# Design review: a minibinder for nucleoside 2-deoxyribosyltransferase

Target sequence: MLRMFVTAPFLNEETKDQINYLCSLVKKAGFIDYCFSRDEKEFADSQEMMSRAKEEIEKSDCLLIDMTDKPTGRALEAGMAYALGKKVVVIMKKGTQIKDTTRGVSTLVIEYNNIDEIVAPLSRLV

Starting binder, 94 residues: SNLPFAQLSPQQQQERREEDEAFLDYLKGDTDDDVITRILRIFRRAARARRAGDRKAVNEAIQEVMDFVIRVMRAARLARARGGPPAFVAAWSN

Backbone model:
Amino acid sequence: MLRMFVTAPFLNEETKDQINYLCSLVKKAGFIDYCFSRDEKEFADSQEMMSRAKEEIEKSDCLLIDMTDKPTGRALEAGMAYALGKKVVVIMKKGTQIKDTTRGVSTLVIEYNNIDEIVAPLSRLV
Amino acid sequence: SNLPFAQLSPQQQQERREEDEAFLDYLKGDTDDDVITRILRIFRRAARARRAGDRKAVNEAIQEVMDFVIRVMRAARLARARGGPPAFVAAWSN
């Protein structure tokens, strides 16, 4: 079973339902889901956070990133996955503009009107 | 230095502040997207090194990005203390 590193915004009361729902769609597509925001405790410093991210990306087959709101910190994880030879799956709402450098690290780009639509193309990677 | 700021000597603390100020000045004019673009270019260089079988160059590039991100985050915290632009501060100060 393939493992997906799911990137997400910081976990809080406003984001927890969004994060859990995204992870449920990845699981529905047939992946083992790992999510930094959901699964990791707070880190002592940024170096520990990045070292743990590198370790978990190395264990994973794919990384998922939603680029709709132009995430600033999650692009770091996408670039690291690319450097480590992992498939980078970008999801975004139709009409989202991304830079050529971002597109250049992606293996697959899924455009959606409703996020439920990502399940079918994700399932084809399994 | 890898030590937490509070564990630094007074001289080391002053040197850290001066470094952060110089780096913040270096970054002025950059957007969050510009910073991300710089980072992604290093990772693309790392991917080329990986395809060439140069694992040492891959690890060095990843460490270079990690060091750069730490400097960006320190500069963002300084900018927050001065009332700097909210978007840069929000993206990188945590």

The site on nucleoside 2-deoxyribosyltransferase was largely helical. Target Met50, Leu76, Met80, Ala83 and Leu84 formed a nonpolar patch, bordered by polar residues such as Gln47, Lys54 and Lys99. The starting binder lay against it with helices 2 and 3. All structures and binding effects described here came from computational prediction, not from experiment.

## Trial 1: p.Phe43His

With p.Phe43His in helix 2, predicted affinity fell sharply from that of the starting design. Phe43 had rested against target Leu76, Gly79, Met80 and Ala83, whereas the variant could not be placed reliably. In this background, the binder may have depended on the larger, nonpolar ring.

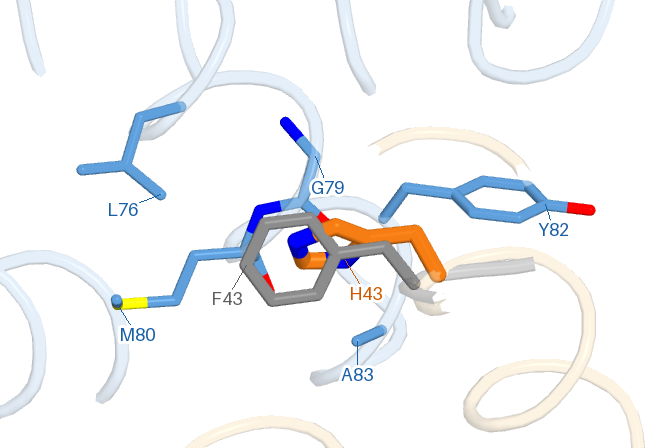
Binder p.Phe43His, overlaid on the earlier pose, with the old side chain gray, the new one orange and target Leu76, Gly79, Met80, Tyr82 and Ala83 blue. These views use one predicted model apiece and draw its polar contacts as dashes; the description keeps to bonds found in a majority of the models.

## Trial 2: p.Arg44Ile

The neighboring change, p.Arg44Ile, brought a predicted loss. Arg44 had grazed target Tyr82 and Thr101, and no dependable pose emerged with isoleucine. A long, polar side chain may suit these hydroxyl-bearing neighbors better than a short, branched hydrocarbon.

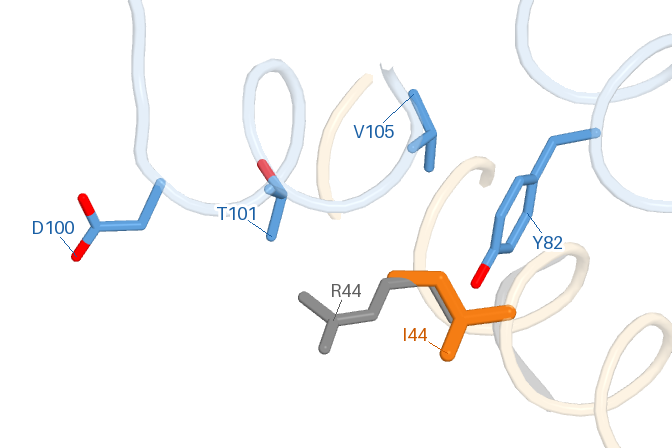
Binder p.Arg44Ile with target Tyr82, Asp100, Thr101 and Val105.

## Trial 3: p.Ile39Val

After p.Ile39Val in helix 2, predicted affinity decreased. Ile39 had only just reached target Leu76, and the variant's placement was uncertain. Valine is one carbon smaller and less favorable in helices, either of which could have mattered.

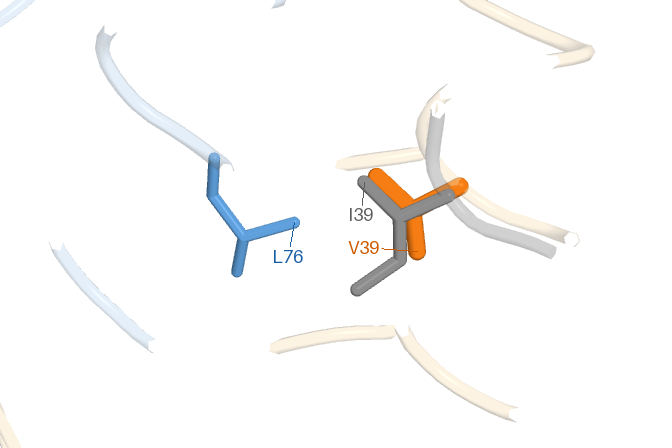
Binder p.Ile39Val beside target Leu76.

## Trial 4: p.Asp32Leu

Introducing p.Asp32Leu near the start of helix 2 lowered predicted affinity. Asp32 had brushed target Thr72, and the leucine variant had no reliable pose. So faint a contact did not explain the loss, though leucine may be a poor fit for this helix end.

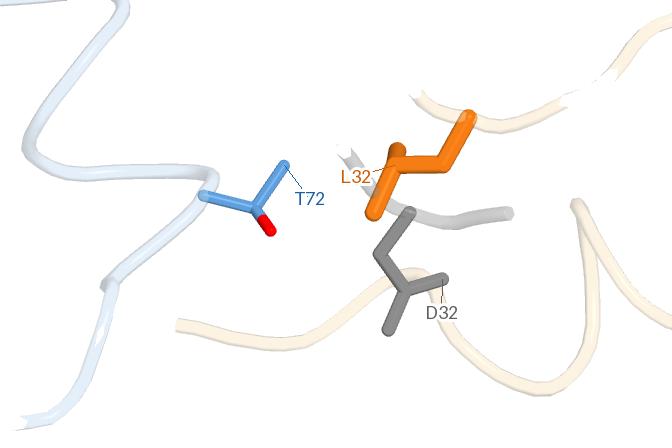
Binder p.Asp32Leu near target Thr72.

## Trial 5: p.Val65Gly

The change p.Val65Gly in helix 3 produced a large predicted gain, and the variant replaced the starting design as the current lead. Valine and glycine both made only marginal contact with target Leu76. Elsewhere, binder Asp32 and Asp33 gained contact with target Lys70, Asp33 through a salt bridge, while binder Met73 and Ala91 drew away from target Ser46 and Thr72, respectively. Glycine usually destabilizes a helix, but removing the side chain may have let the binder settle differently on the site.

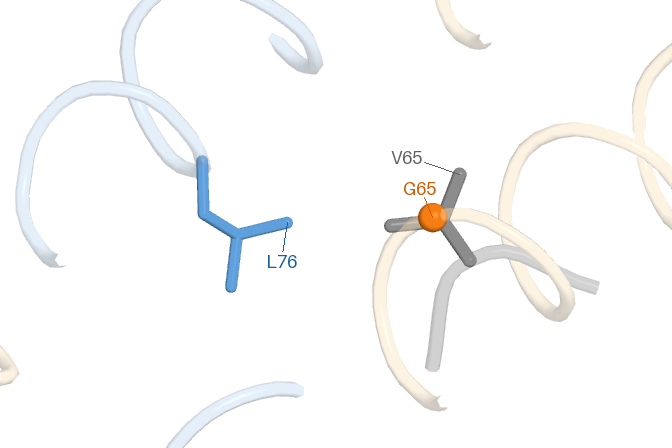
Binder p.Val65Gly with target Leu76.

## Trial 6: p.Arg50Trp

With p.Arg50Trp in helix 2, predicted affinity dropped far below that of the current lead. Arg50 had hydrogen-bonded to the backbone of target Ala83 and leaned on Leu84. Tryptophan merely skimmed target Ala83, Leu84 and Gly85, and binder Asp32 lost contact with target Lys70. The rigid ring probably could not reproduce arginine's reach to the backbone.

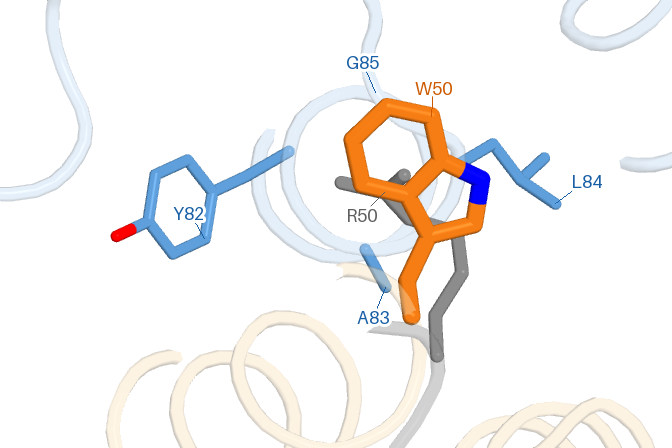
Binder p.Arg50Trp with target Tyr82, Ala83, Leu84 and Gly85.

## Trial 7: p.Trp92Leu

The loop change p.Trp92Leu left predicted affinity about the same and was not kept. Trp92 had contacted target Met49, Met50, Ala53, Gly73, Leu76 and Glu77, while leucine only grazed Gly73. A backbone hydrogen bond between binder Ser93 and target Phe10 also disappeared. The contacts did not explain why this cost so little.

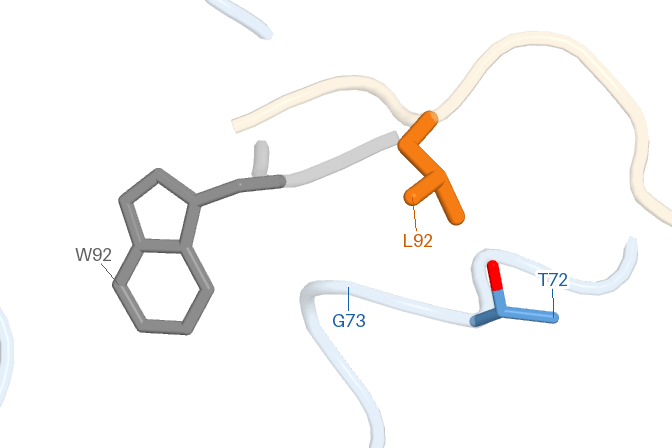
Binder p.Trp92Leu near target Thr72 and Gly73, with the old binder overlaid on the new pose.

## Trial 8: p.Asn2Thr

In the N-terminal loop, p.Asn2Thr caused a large predicted loss. Asn2 had lain against target Gln47, but threonine held no stable contact, perhaps because it lacks asparagine's amide and reach. The bond from binder Ser93 to target Phe10 vanished again, although trial 7 had tolerated that.

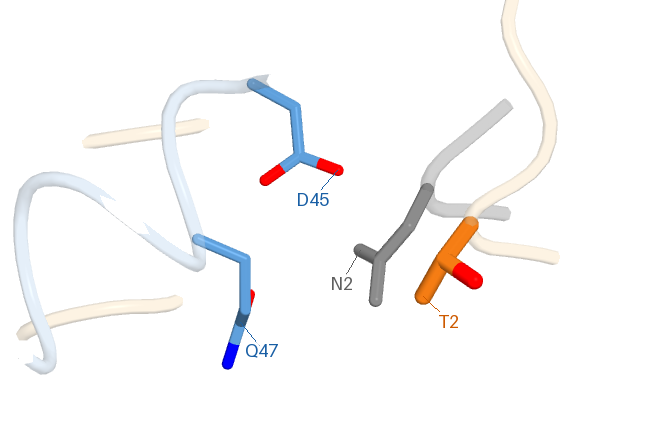
Binder p.Asn2Thr with target Asp45 and Gln47.

## Trial 9: p.Ile70Trp

After p.Ile70Trp in helix 3, predicted affinity was essentially unchanged, and the current lead stood. Both side chains rested on target Met50, so the larger ring apparently added nothing useful. Binder Ser93 once more lost its bond to target Phe10.

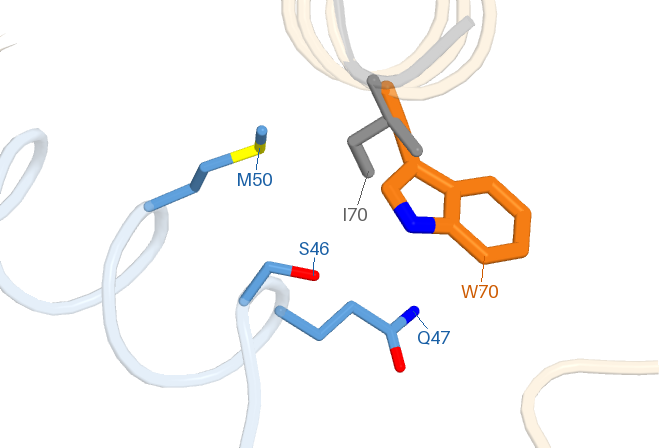
Binder p.Ile70Trp with target Ser46, Gln47 and Met50.

## Trial 10: p.Asp33His

The change p.Asp33His in helix 2 decreased predicted affinity steeply. Asp33 had contacted target Lys70 and Lys99, forming a salt bridge with the former, and histidine kept only the Lys99 contact. Binder Asp32, Val35 and Ile36 also lost contacts, while Met73 and Ala91 gained some. A negative charge between the two target lysines probably anchored this end of the helix.

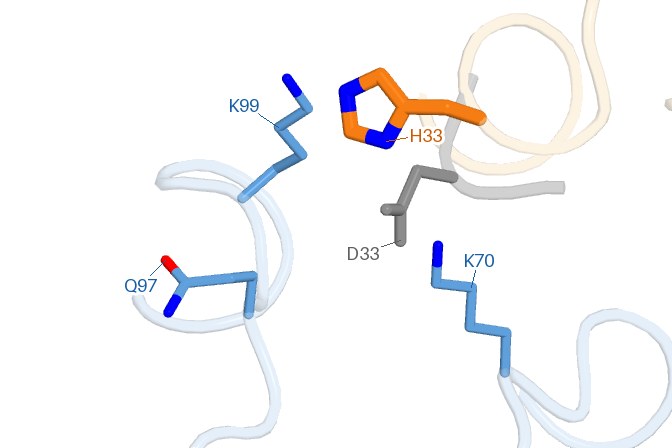
Binder p.Asp33His with target Lys70, Gln97 and Lys99.

## Trial 11: p.Phe43His

Repeated with Gly65 present, p.Phe43His raised predicted affinity and was carried into the current lead. Histidine kept the contacts with target Gly79, Met80 and Ala83 but gave up Leu76, which binder Ile39 now engaged. Binder Gln63 gained a hydrogen bond to target Gln47, binder Met66 reached target Lys54, and binder Ser93 lost its bond to target Phe10. Only position 65 distinguished this variant from that of trial 1, suggesting that glycine allowed a seating suited to the smaller ring.

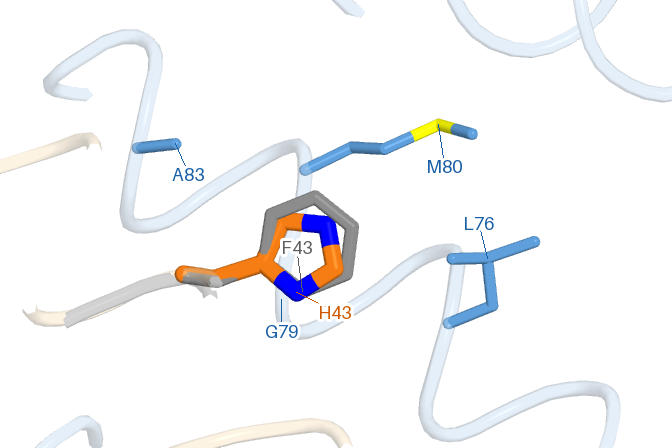
Binder p.Phe43His with target Leu76, Gly79, Met80 and Ala83.

## Trial 12: p.Met66Tyr

With p.Met66Tyr in helix 3, predicted affinity held roughly steady, so methionine stayed. Met66 had touched target Met50, Lys54 and Met80. Tyrosine contacted target Ser46, Gln47, Met50 and Leu76, hydrogen-bonding to Ser46 and to the backbones of Ser46 and Gln47. However, binder Ile39 lost target Leu76, and binder Val69 and Ile70 lost target Met50, which may have offset the new bonds.

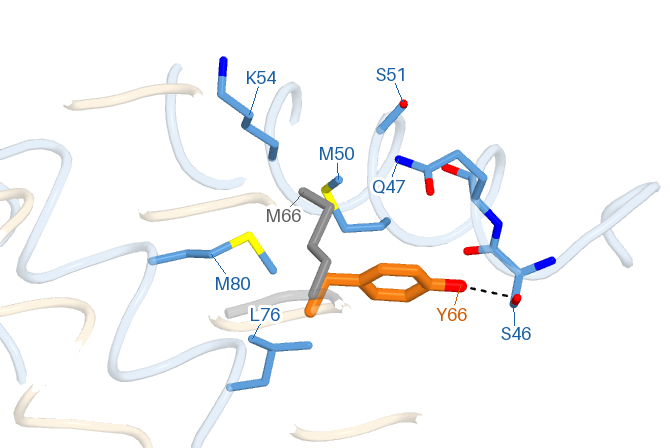
Binder p.Met66Tyr with target Ser46, Gln47, Met50, Lys54, Leu76 and Met80.

## Trial 13: p.Met73Ala

Further along helix 3, p.Met73Ala led to a large predicted loss. Met73 had lightly touched target Ser46 and Met50, and alanine made no lasting contact. Such slight contacts hardly explained the size of the loss, so methionine may also have supported the binder's own fold.

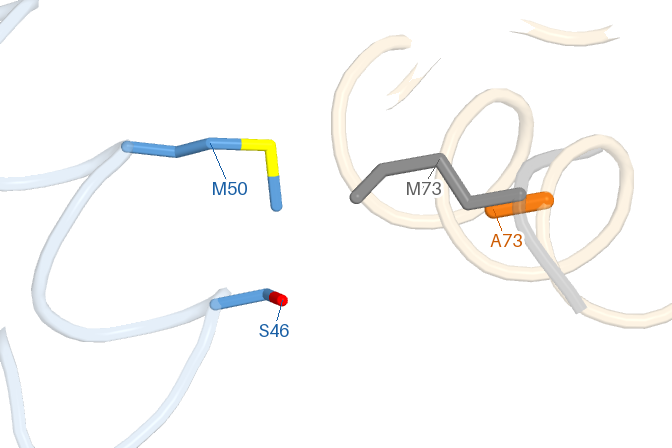
Binder p.Met73Ala near target Ser46 and Met50.

## Trial 14: p.Asp32Pro

With p.Asp32Pro, predicted affinity increased, and the variant became the current lead. Asp32 had sat against target Lys70 and Thr72, whereas proline only brushed Lys70. Binder Trp92 gained target Thr72 and left target Met49, while binder Val35 and Ile36 lost their Thr72 contacts. Proline often suits the first turn of a helix. Since leucine also removed the charge and fared worse, albeit in an earlier background, backbone shape seemed the likelier cause.

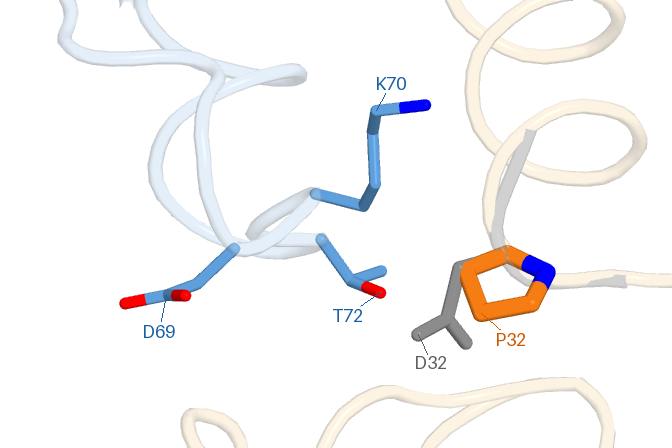
Binder p.Asp32Pro with target Asp69, Lys70 and Thr72.

## Trial 15: p.Ile62Asn

After p.Ile62Asn in helix 3, predicted affinity fell heavily. Ile62 had nestled among target Lys54, Met80, Ala83 and Leu84, and the variant yielded no trustworthy pose. Burying a polar amide in these mostly nonpolar surroundings was probably costly.

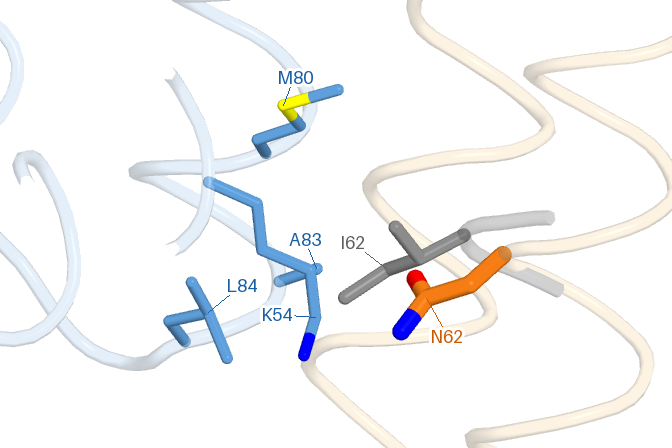
Binder p.Ile62Asn, overlaid on the earlier pose, with target Lys54, Met80, Ala83 and Leu84.

## Trial 16: p.Arg55Asn

The change p.Arg55Asn in helix 3 gave a large predicted loss. Arg55 had made glancing contact with target Glu58, while asparagine found no steady partner. Binder Val35 and Ile36 regained target Thr72, and binder Ile39 reached target Ala75. Lost charge attraction to Glu58 may have contributed, although no salt bridge had been modelled.

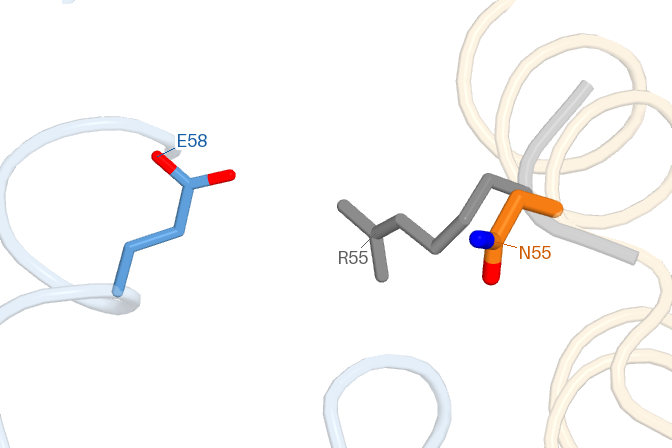
Binder p.Arg55Asn near target Glu58.

## The resulting design

The best design carried p.Val65Gly, p.Phe43His and p.Asp32Pro, and its predicted affinity was far above that of the start.

Final binder: SNLPFAQLSPQQQQERREEDEAFLDYLKGDTPDDVITRILRIHRRAARARRAGDRKAVNEAIQEGMDFVIRVMRAARLARARGGPPAFVAAWSN

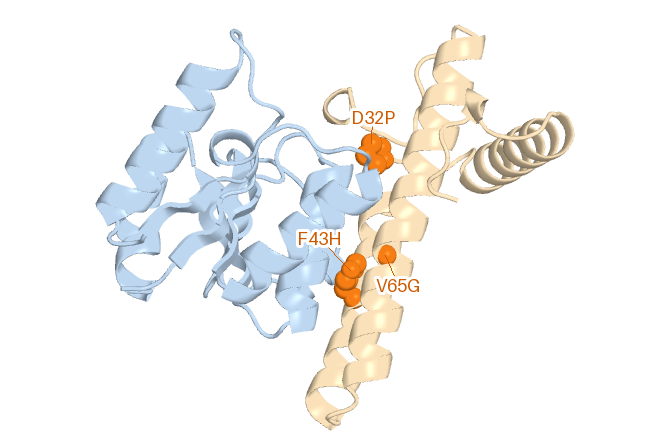
The final complex, with the target pale blue, the binder pale orange and side chains that differ from the start as orange spheres.

## What this target wants from a binder

The predictions favored a mostly nonpolar center, with binder Ile39, Ile62, Met66 and Val69 covering target Met50, Leu76, Met80 and Leu84. Around it, they favored an acid at binder position 33 for target Lys70, arginines at binder positions 44, 50 and 55, asparagine at 2 and methionine over alanine at 73. They also preferred glycine at 65 and proline at 32, but histidine at 43 only once Gly65 was present.

Binder positions 66, 70 and 92 each tolerated the one alternative tried, without predicted gain. The predictions argued against a polar residue at 62, a shorter side chain at 39, leucine at 32, and replacing Asp33 or the three arginines. Several lightly contacting residues were costly to change, so sparse contact was a poor guide to which positions were free to vary.